The target is a DUF2498 family protein from Succinimonas.

Target sequence: MTDTPDCEQSLHEEDFSENTECTGIFGSARPQKAPVSREEIIRMANEMIKKDWEYMDGMEVNDALQRDEAIVLRGEFFLDAQGLPTPKTNAVFNMFHRVSVELSRKYRIAQAPASPSDK

Starting minibinder sequence: SMSKFEKIIYLLKLVEFLLGKEISLKIIEKFEDKVMEVAKNSKSDKEMRKGLKKLLKDFGIEVSPKKLDFFVQKIKQMMQ

A model of the two together, with the target as the first chain:
């Protein structure tokens, strides 16, 4: 174990492992999530946060990305001038997590396959 | 309860917030394992805070007491 490593550049030869998905098409259950674009996830997430009971004016999802089975949402954190959390920060964390869990159950972000630059 | 991936994503956002910059998911995966060990092995809130502070330091993250309190609060919520 040399040291370069923890940079996880080792995808190496990217095999396609993960997203050759369309597999198993045989009359059995195949729980697959609907693929959607990153932009559509962002739009859906913004609609969902506006219905969330912790929503406050100005909260916004501005990016989304797929990490394994989960969709991670990014957006404003409302830190104070010293980079410290505010009550709005706490609400954003909780709300984004709830929305991420719900979206991750139904969807996955469609990506061009096989770019293992980062896994 | 949260799956491991959901915890990893939660921690990614939390650590990114504490550091003010992005950090790789591979590093967060290792961090999550250690957070779970600290939380499971702590017998009091004081033990947990101390263990989590040390863990953050081991990952090169120094935080003010107020940021540590926020971090501990969010870990407790994650564990619920």
């Amino acid at each position: 174990m040399t040291d370069t490593p923890d940079c996880e550049q080792s995808l190496h030869e990217e095999d396609f492992s993960e997203n050759t998905e369309c597999t198993g098409i045989f009359g059995s259950a195949r729980p697959q999530k609907a693929p959607v674009s990153r932009e559509e996830i962002i739009r859906m997430a913004n609609e969902m946060i506006k219905k969330d009971w912790e929503y406050m004016d100005g909260m916004e999802v501005n990016d989304a990305l797929q990490r394994d089975e989960a969709i991670v949402l990014r957006g404003e954190f409302f830190l104070d001038a010293q980079g410290l959390p505010t009550p709005k920060t706490n609400a954003v964390f909780n709300m984004f997590h709830r929305v991420s869990v719900e979206l991750s159950r139904k969807y996955r972000i469609a990506q061009a396959p096989a770019s293992p630059s980062d896994k | 309860s949260m799956s491991k991936f959901e915890k990893i994503i939660y921690l990614l956002k939390l650590v990114e917030f504490l550091l003010g910059k992005e950090i790789s998911l591979k590093i967060i995966e290792k961090f999550e394992d250690k957070v779970m060990e600290v939380a499971k092995n702590s017998k009091s809130d004081k033990e947990m805070r101390k263990g989590l502070k040390k863990l953050l330091k081991d990952f090169g993250i120094e935080v003010s007491p107020k940021k540590l309190d926020f971090f501990v609060q969010k870990i407790k919520q994650m564990m619920q």

Every structure and effect described here is a computed prediction, with no experimental confirmation.

## Step 1: F5D

The F5D variant was predicted to associate less readily than the running best, then the starting design. Phe5, in the binder's first helix, had rested against the target's Asp68 and Glu69, and with aspartate the binder could not be placed reliably. The substitution probably cost packing surface while bringing like charges together.

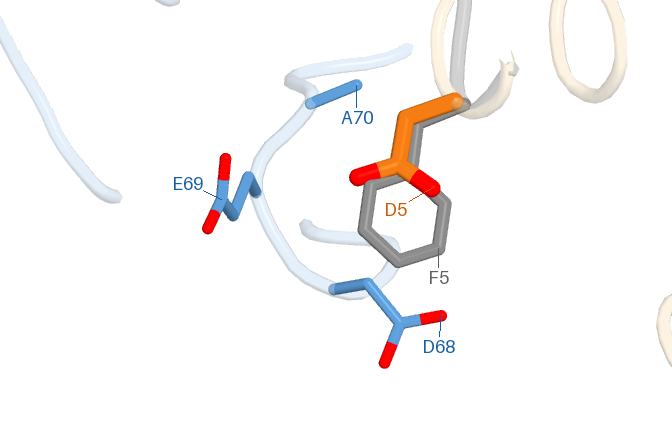
F5D laid onto the earlier pose, with the old side chain gray, the new one orange, and target Asp68, Glu69 and Ala70 blue. Throughout, dashed lines are the polar contacts of just the one model drawn; the text follows the consensus of the predictions, so the two can differ.

## Step 2: Y10E

With Y10E in place, the binder was predicted to underperform the running best. Tyr10 in helix 1 had leaned on the target's His97, and the glutamate variant had no dependable pose. A flexible acid is presumably a poor replacement for a ring against histidine.

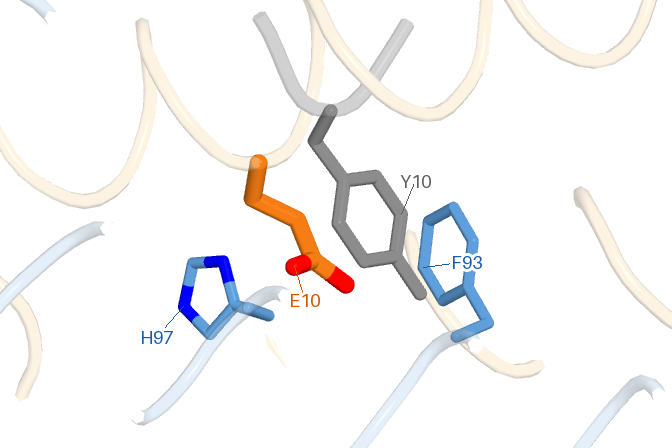
Y10E with target Phe93 and His97.

## Step 3: Q73N

Predicted affinity following Q73N turned out higher, and the substitution was kept. Neither amide at this helix 4 position held a steady target contact, so the effect was probably indirect. Elsewhere, binder Glu16 gained a salt bridge to target Arg67, while binder Leu25 settled against target Asp68, which lost its like-charge encounter with binder Glu29.

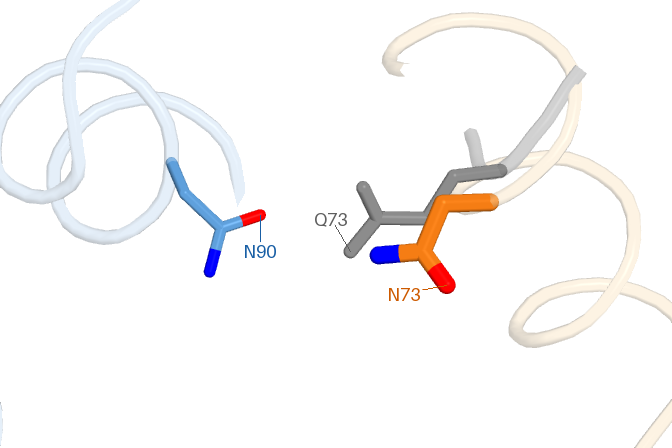
Q73N with target Asn90.

## Step 4: E22K

The E22K variant was expected to associate far less readily than the running best. Glu22, in the loop after the binder's first helix, had formed a salt bridge with target Arg74. Lysine left the binding mode uncertain, plausibly because attraction had become repulsion.

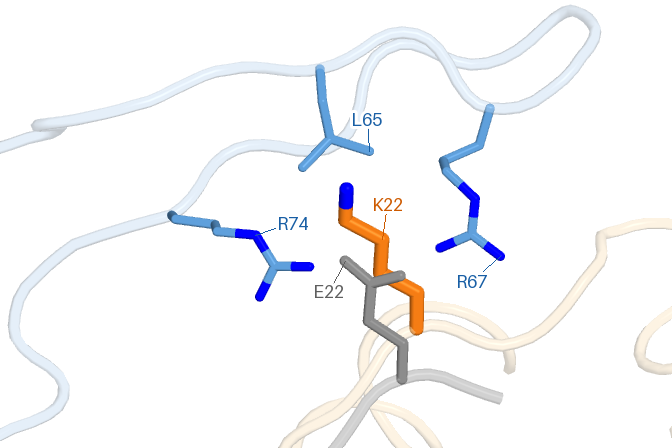
E22K with target Leu65, Arg67 and Arg74.

## Step 5: K74A

With K74A, the modelled binder fell short of the running best. Lys74 in helix 4 had hydrogen-bonded to target Asn90 and Asn94 and lain against Phe93, whereas alanine, apparently too short, made no lasting contact. Binder Phe5 also lost target Ser104, and binder Glu6 its backbone hydrogen bond with target His97.

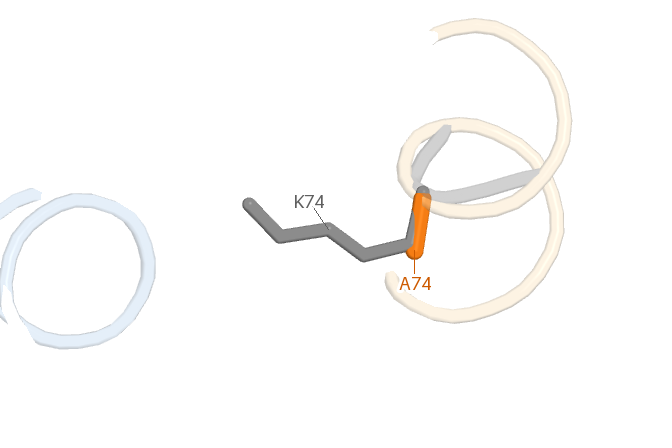
K74A, with the old binder laid onto the new pose and no target residue near enough to draw.

## Step 6: E6D

Computed affinity following E6D was far lower. Glu6 in helix 1 had made a salt bridge to target Arg105, packed against Val101 and shared a backbone hydrogen bond with His97. Aspartate preserved the charge yet gave no convincing complex, suggesting that glutamate's extra methylene supplied necessary reach.

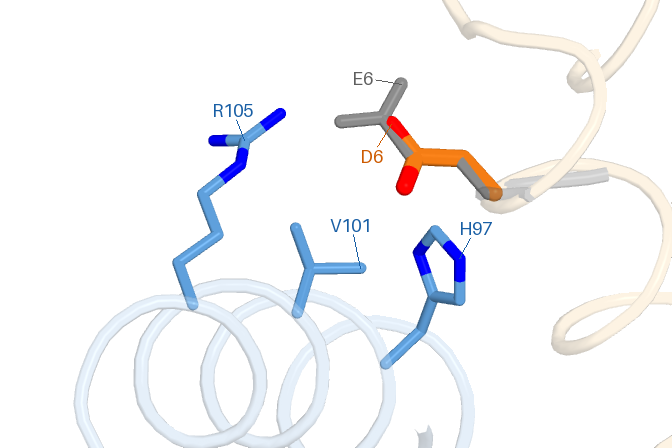
E6D laid onto the earlier pose, with target His97, Val101 and Arg105.

## Step 7: E16M

The E16M variant was predicted to engage the target far less readily than the running best. Glu16 in helix 1 had paired with target Arg67, and with methionine no reliable pose emerged. Losing that salt bridge is the likely explanation, since a neutral side chain cannot form it.

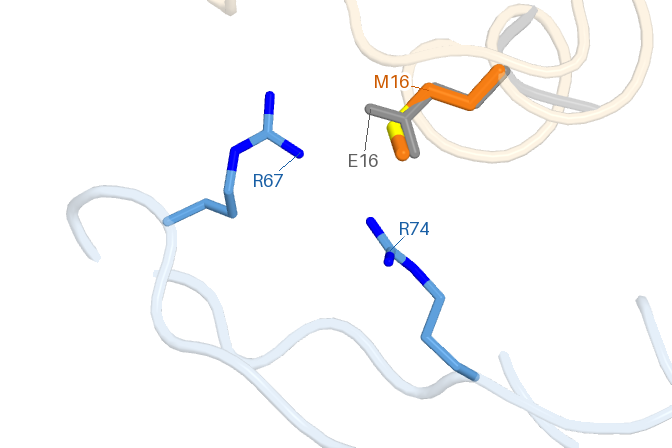
E16M laid onto the earlier pose, with target Arg67 and Arg74.

## Step 8: L25Y

With L25Y in place, the binder was predicted to outperform the running best by a wide margin, and the substitution was carried forward. Leu25 in helix 2 had touched only Asp68 of the target, while tyrosine spread across Asp68, Glu69 and Ala70. Its broad ring seems to have covered this turn more fully.

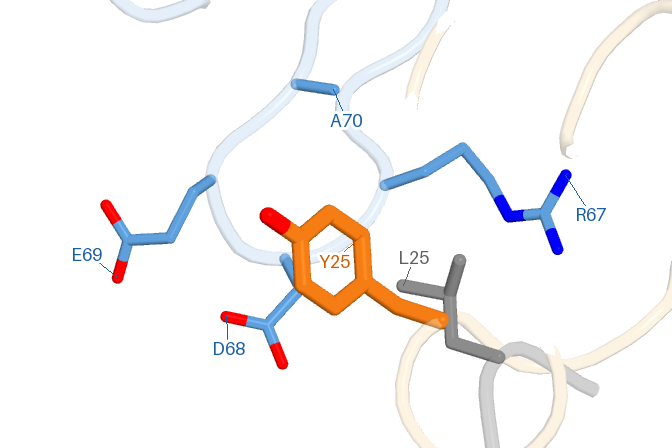
L25Y with target Arg67, Asp68, Glu69 and Ala70.

## Step 9: F5H

Modelled affinity following F5H turned out far lower. By now binder Phe5 lay against target Glu69, Ala70 and Ser104, and histidine yielded no trustworthy pose. Taken with the aspartate result, this suggested a need for a nonpolar side chain, despite the polar neighbours.

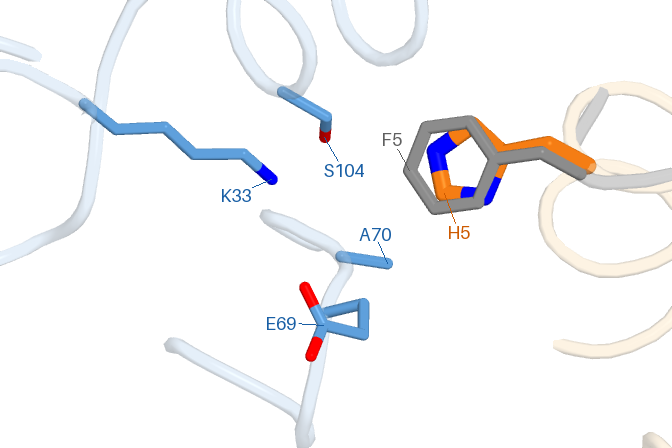
F5H with target Lys33, Glu69, Ala70 and Ser104.

## Step 10: Y25F

The Y25F variant was expected to associate less readily than the running best. Phenylalanine kept the contact with target Asp68 and picked up Arg67, but gave up Glu69 and Ala70. Tyrosine's hydroxyl may have helped seat the ring on this polar turn, although no specific hydrogen bond accounted for it.

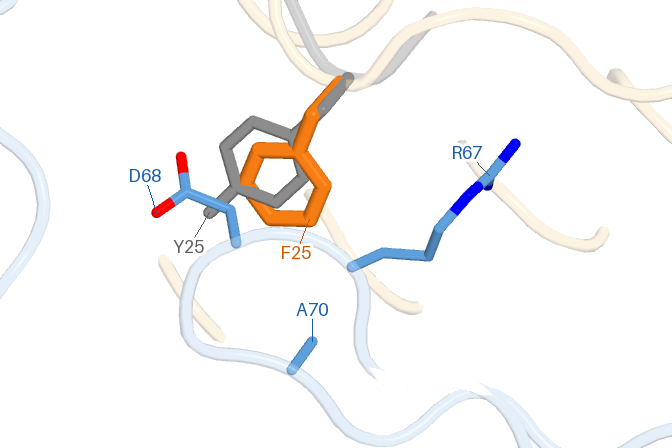
Y25F, with the old binder laid onto the new pose, beside target Arg67, Asp68 and Ala70.

## Step 11: F5W

With F5W, the modelled binder fell far behind the running best. Tryptophan retained target Ser104 and reached Arg105, but left Glu69 and Ala70. The indole was probably too large for phenylalanine's place, so shape appeared to matter along with hydrophobicity.

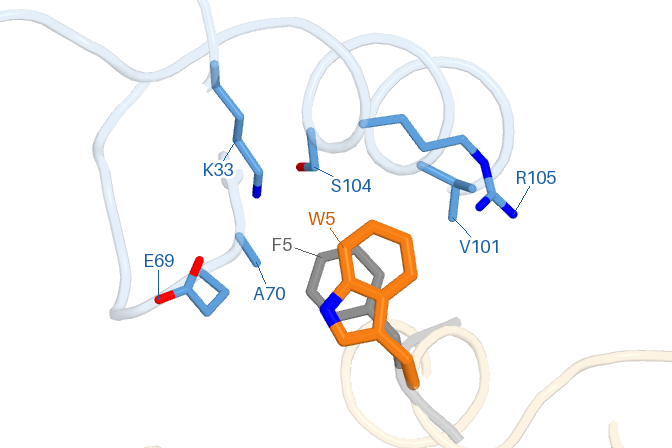
F5W with target residues including Glu69, Ala70, Ser104 and Arg105.

## Step 12: K13R

Predicted affinity following K13R was lower. Lys13 in helix 1 had hydrogen-bonded to the backbone of target Leu73 and packed against Phe77 and Phe93, close to the like charge of Arg74. Arginine instead lay against target Val72, Phe93 and Phe96, bonding to the Phe93 backbone. A bulkier charged group probably suited these largely hydrophobic surroundings less well.

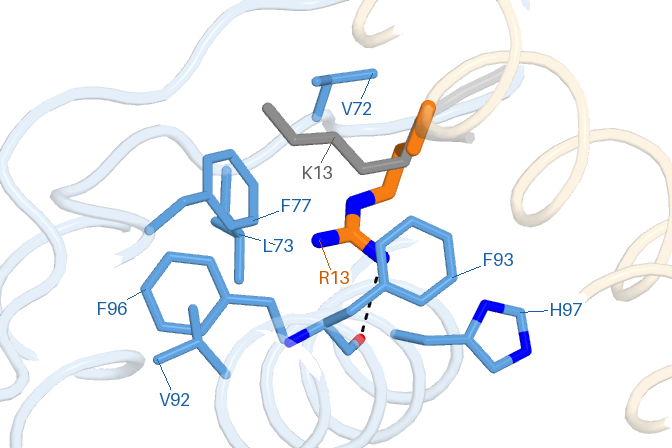
K13R with target residues including Val72, Leu73, Phe77, Phe93 and Phe96.

## Step 13: I9S

The I9S variant was computed to associate far less readily than the running best. Ile9 in helix 1 had nestled among target Ala70, His97 and Val101, spanning strand and helix. With serine the complex was poorly defined, presumably because a small polar residue could not fill that space.

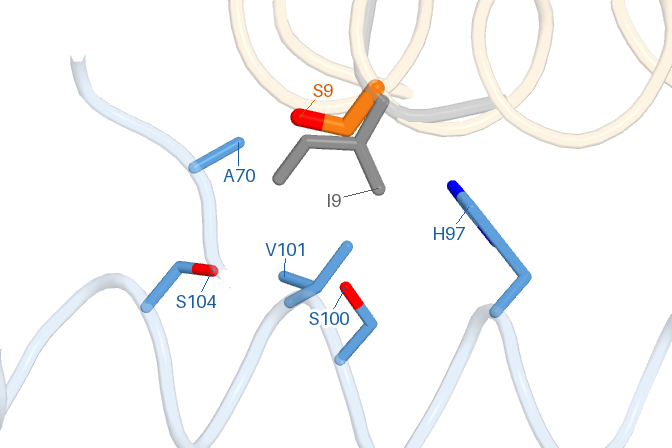
I9S laid onto the earlier pose, with target residues including Ala70, His97 and Val101.

## Step 14: E22F

With E22F in place, the binder was predicted to do far worse than the running best. The ring kept glutamate's packing against target Arg67 and Arg74 and added Leu65, but the salt bridge to Arg74 vanished, as did binder Glu16's to Arg67. As with lysine here, the missing negative charge seems to have been the problem.

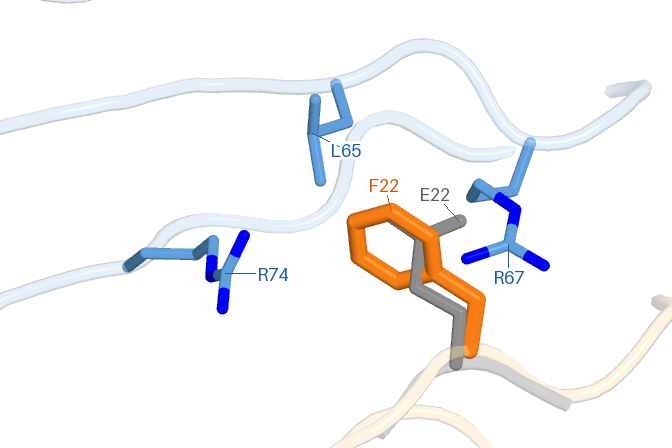
E22F with target Leu65, Arg67 and Arg74.

## Step 15: Q77R

Computed affinity following Q77R turned out lower. Gln77 in the binder's fourth helix had only grazed target Asn90 and Asn94, and arginine just brushed Asn94. Such marginal contacts do not explain the decline.

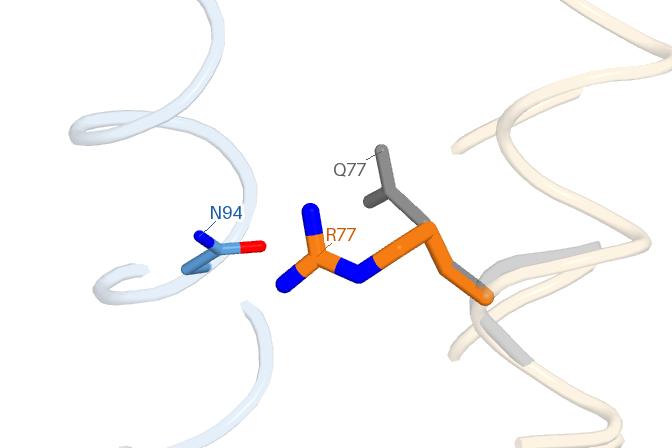
Q77R, with the old binder laid onto the new pose, beside target Asn94.

## Step 16: K13M

The K13M variant was predicted to associate more readily than the running best and took its place. Methionine gave up lysine's contacts with target Leu73 and Phe77 and settled against Phe93, Phe96 and His97. The gain plausibly came from removing a positive charge near target Arg74 and offering the aromatic rings a flexible, nonpolar partner.

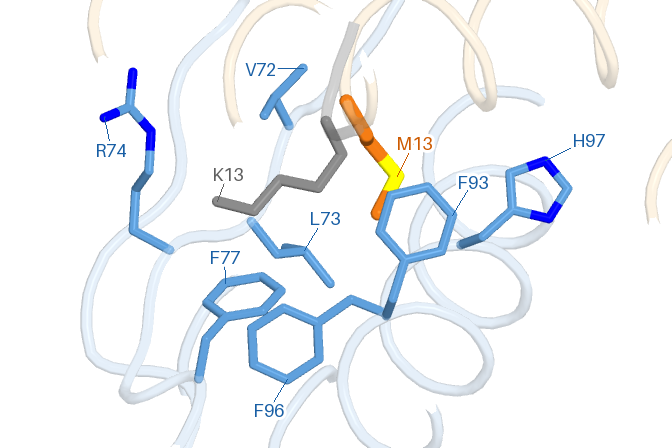
K13M with target residues including Arg74, Phe93, Phe96 and His97.

## Step 17: S64D

With S64D, the modelled binder roughly matched the running best, and the substitution was not kept. Ser64, in a binder loop, had only skimmed target Leu84, and aspartate made no persistent contact. Binder Glu22 lost a salt bridge to target Arg67, and binder Tyr25 its contact with target Glu69, at no evident cost.

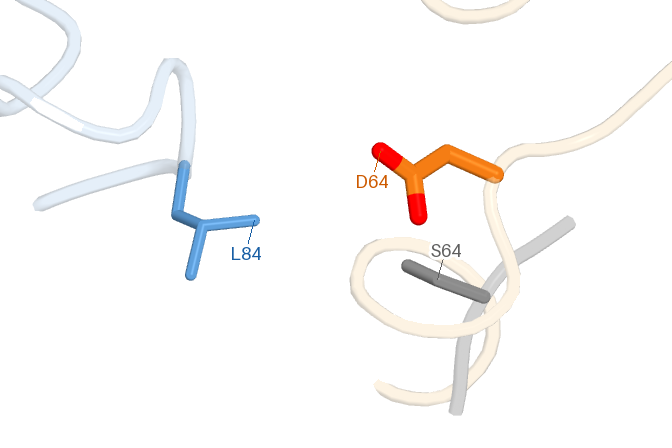
S64D with target Leu84.

## What the target wants

The overall best design combined Q73N, L25Y and K13M. It was predicted to bind far better than the starting design, with a confidently modelled interface.

Final sequence: SMSKFEKIIYLLMLVEFLLGKEISYKIIEKFEDKVMEVAKNSKSDKEMRKGLKKLLKDFGIEVSPKKLDFFVNKIKQMMQ

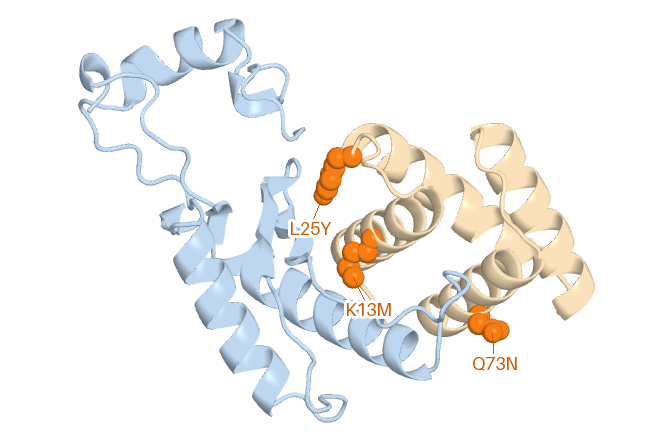
The final complex, with the target pale blue, the binder pale orange, and side chains that differ from the start as orange spheres.

The predictions favored a largely nonpolar face on the binder's first helix: Phe5 against target Glu69 and Ser104, Ile9 among Ala70, His97 and Val101, and Tyr10 and Met13 on the aromatic patch around Phe93 and His97. Binder Leu12, Leu14 and Phe17 also lined the interface but were never varied.

Around that face, they favored binder glutamates facing target arginines: Glu6 with Arg105, Glu16 with Arg67, and Glu22 with Arg67 and Arg74. They also preferred binder Tyr25 across the target's turn from Asp68 to Ala70, binder Lys74 reaching target Asn90 and Asn94, and, probably indirectly, asparagine at binder position 73.

On the binder, the predictions argued against shortening Glu6, removing the negative charge at 16 or 22, placing small polar residues at 5 or 9, enlarging Phe5, making position 10 acidic, dropping the Tyr25 hydroxyl, truncating Lys74, or introducing arginine at 13 or 77.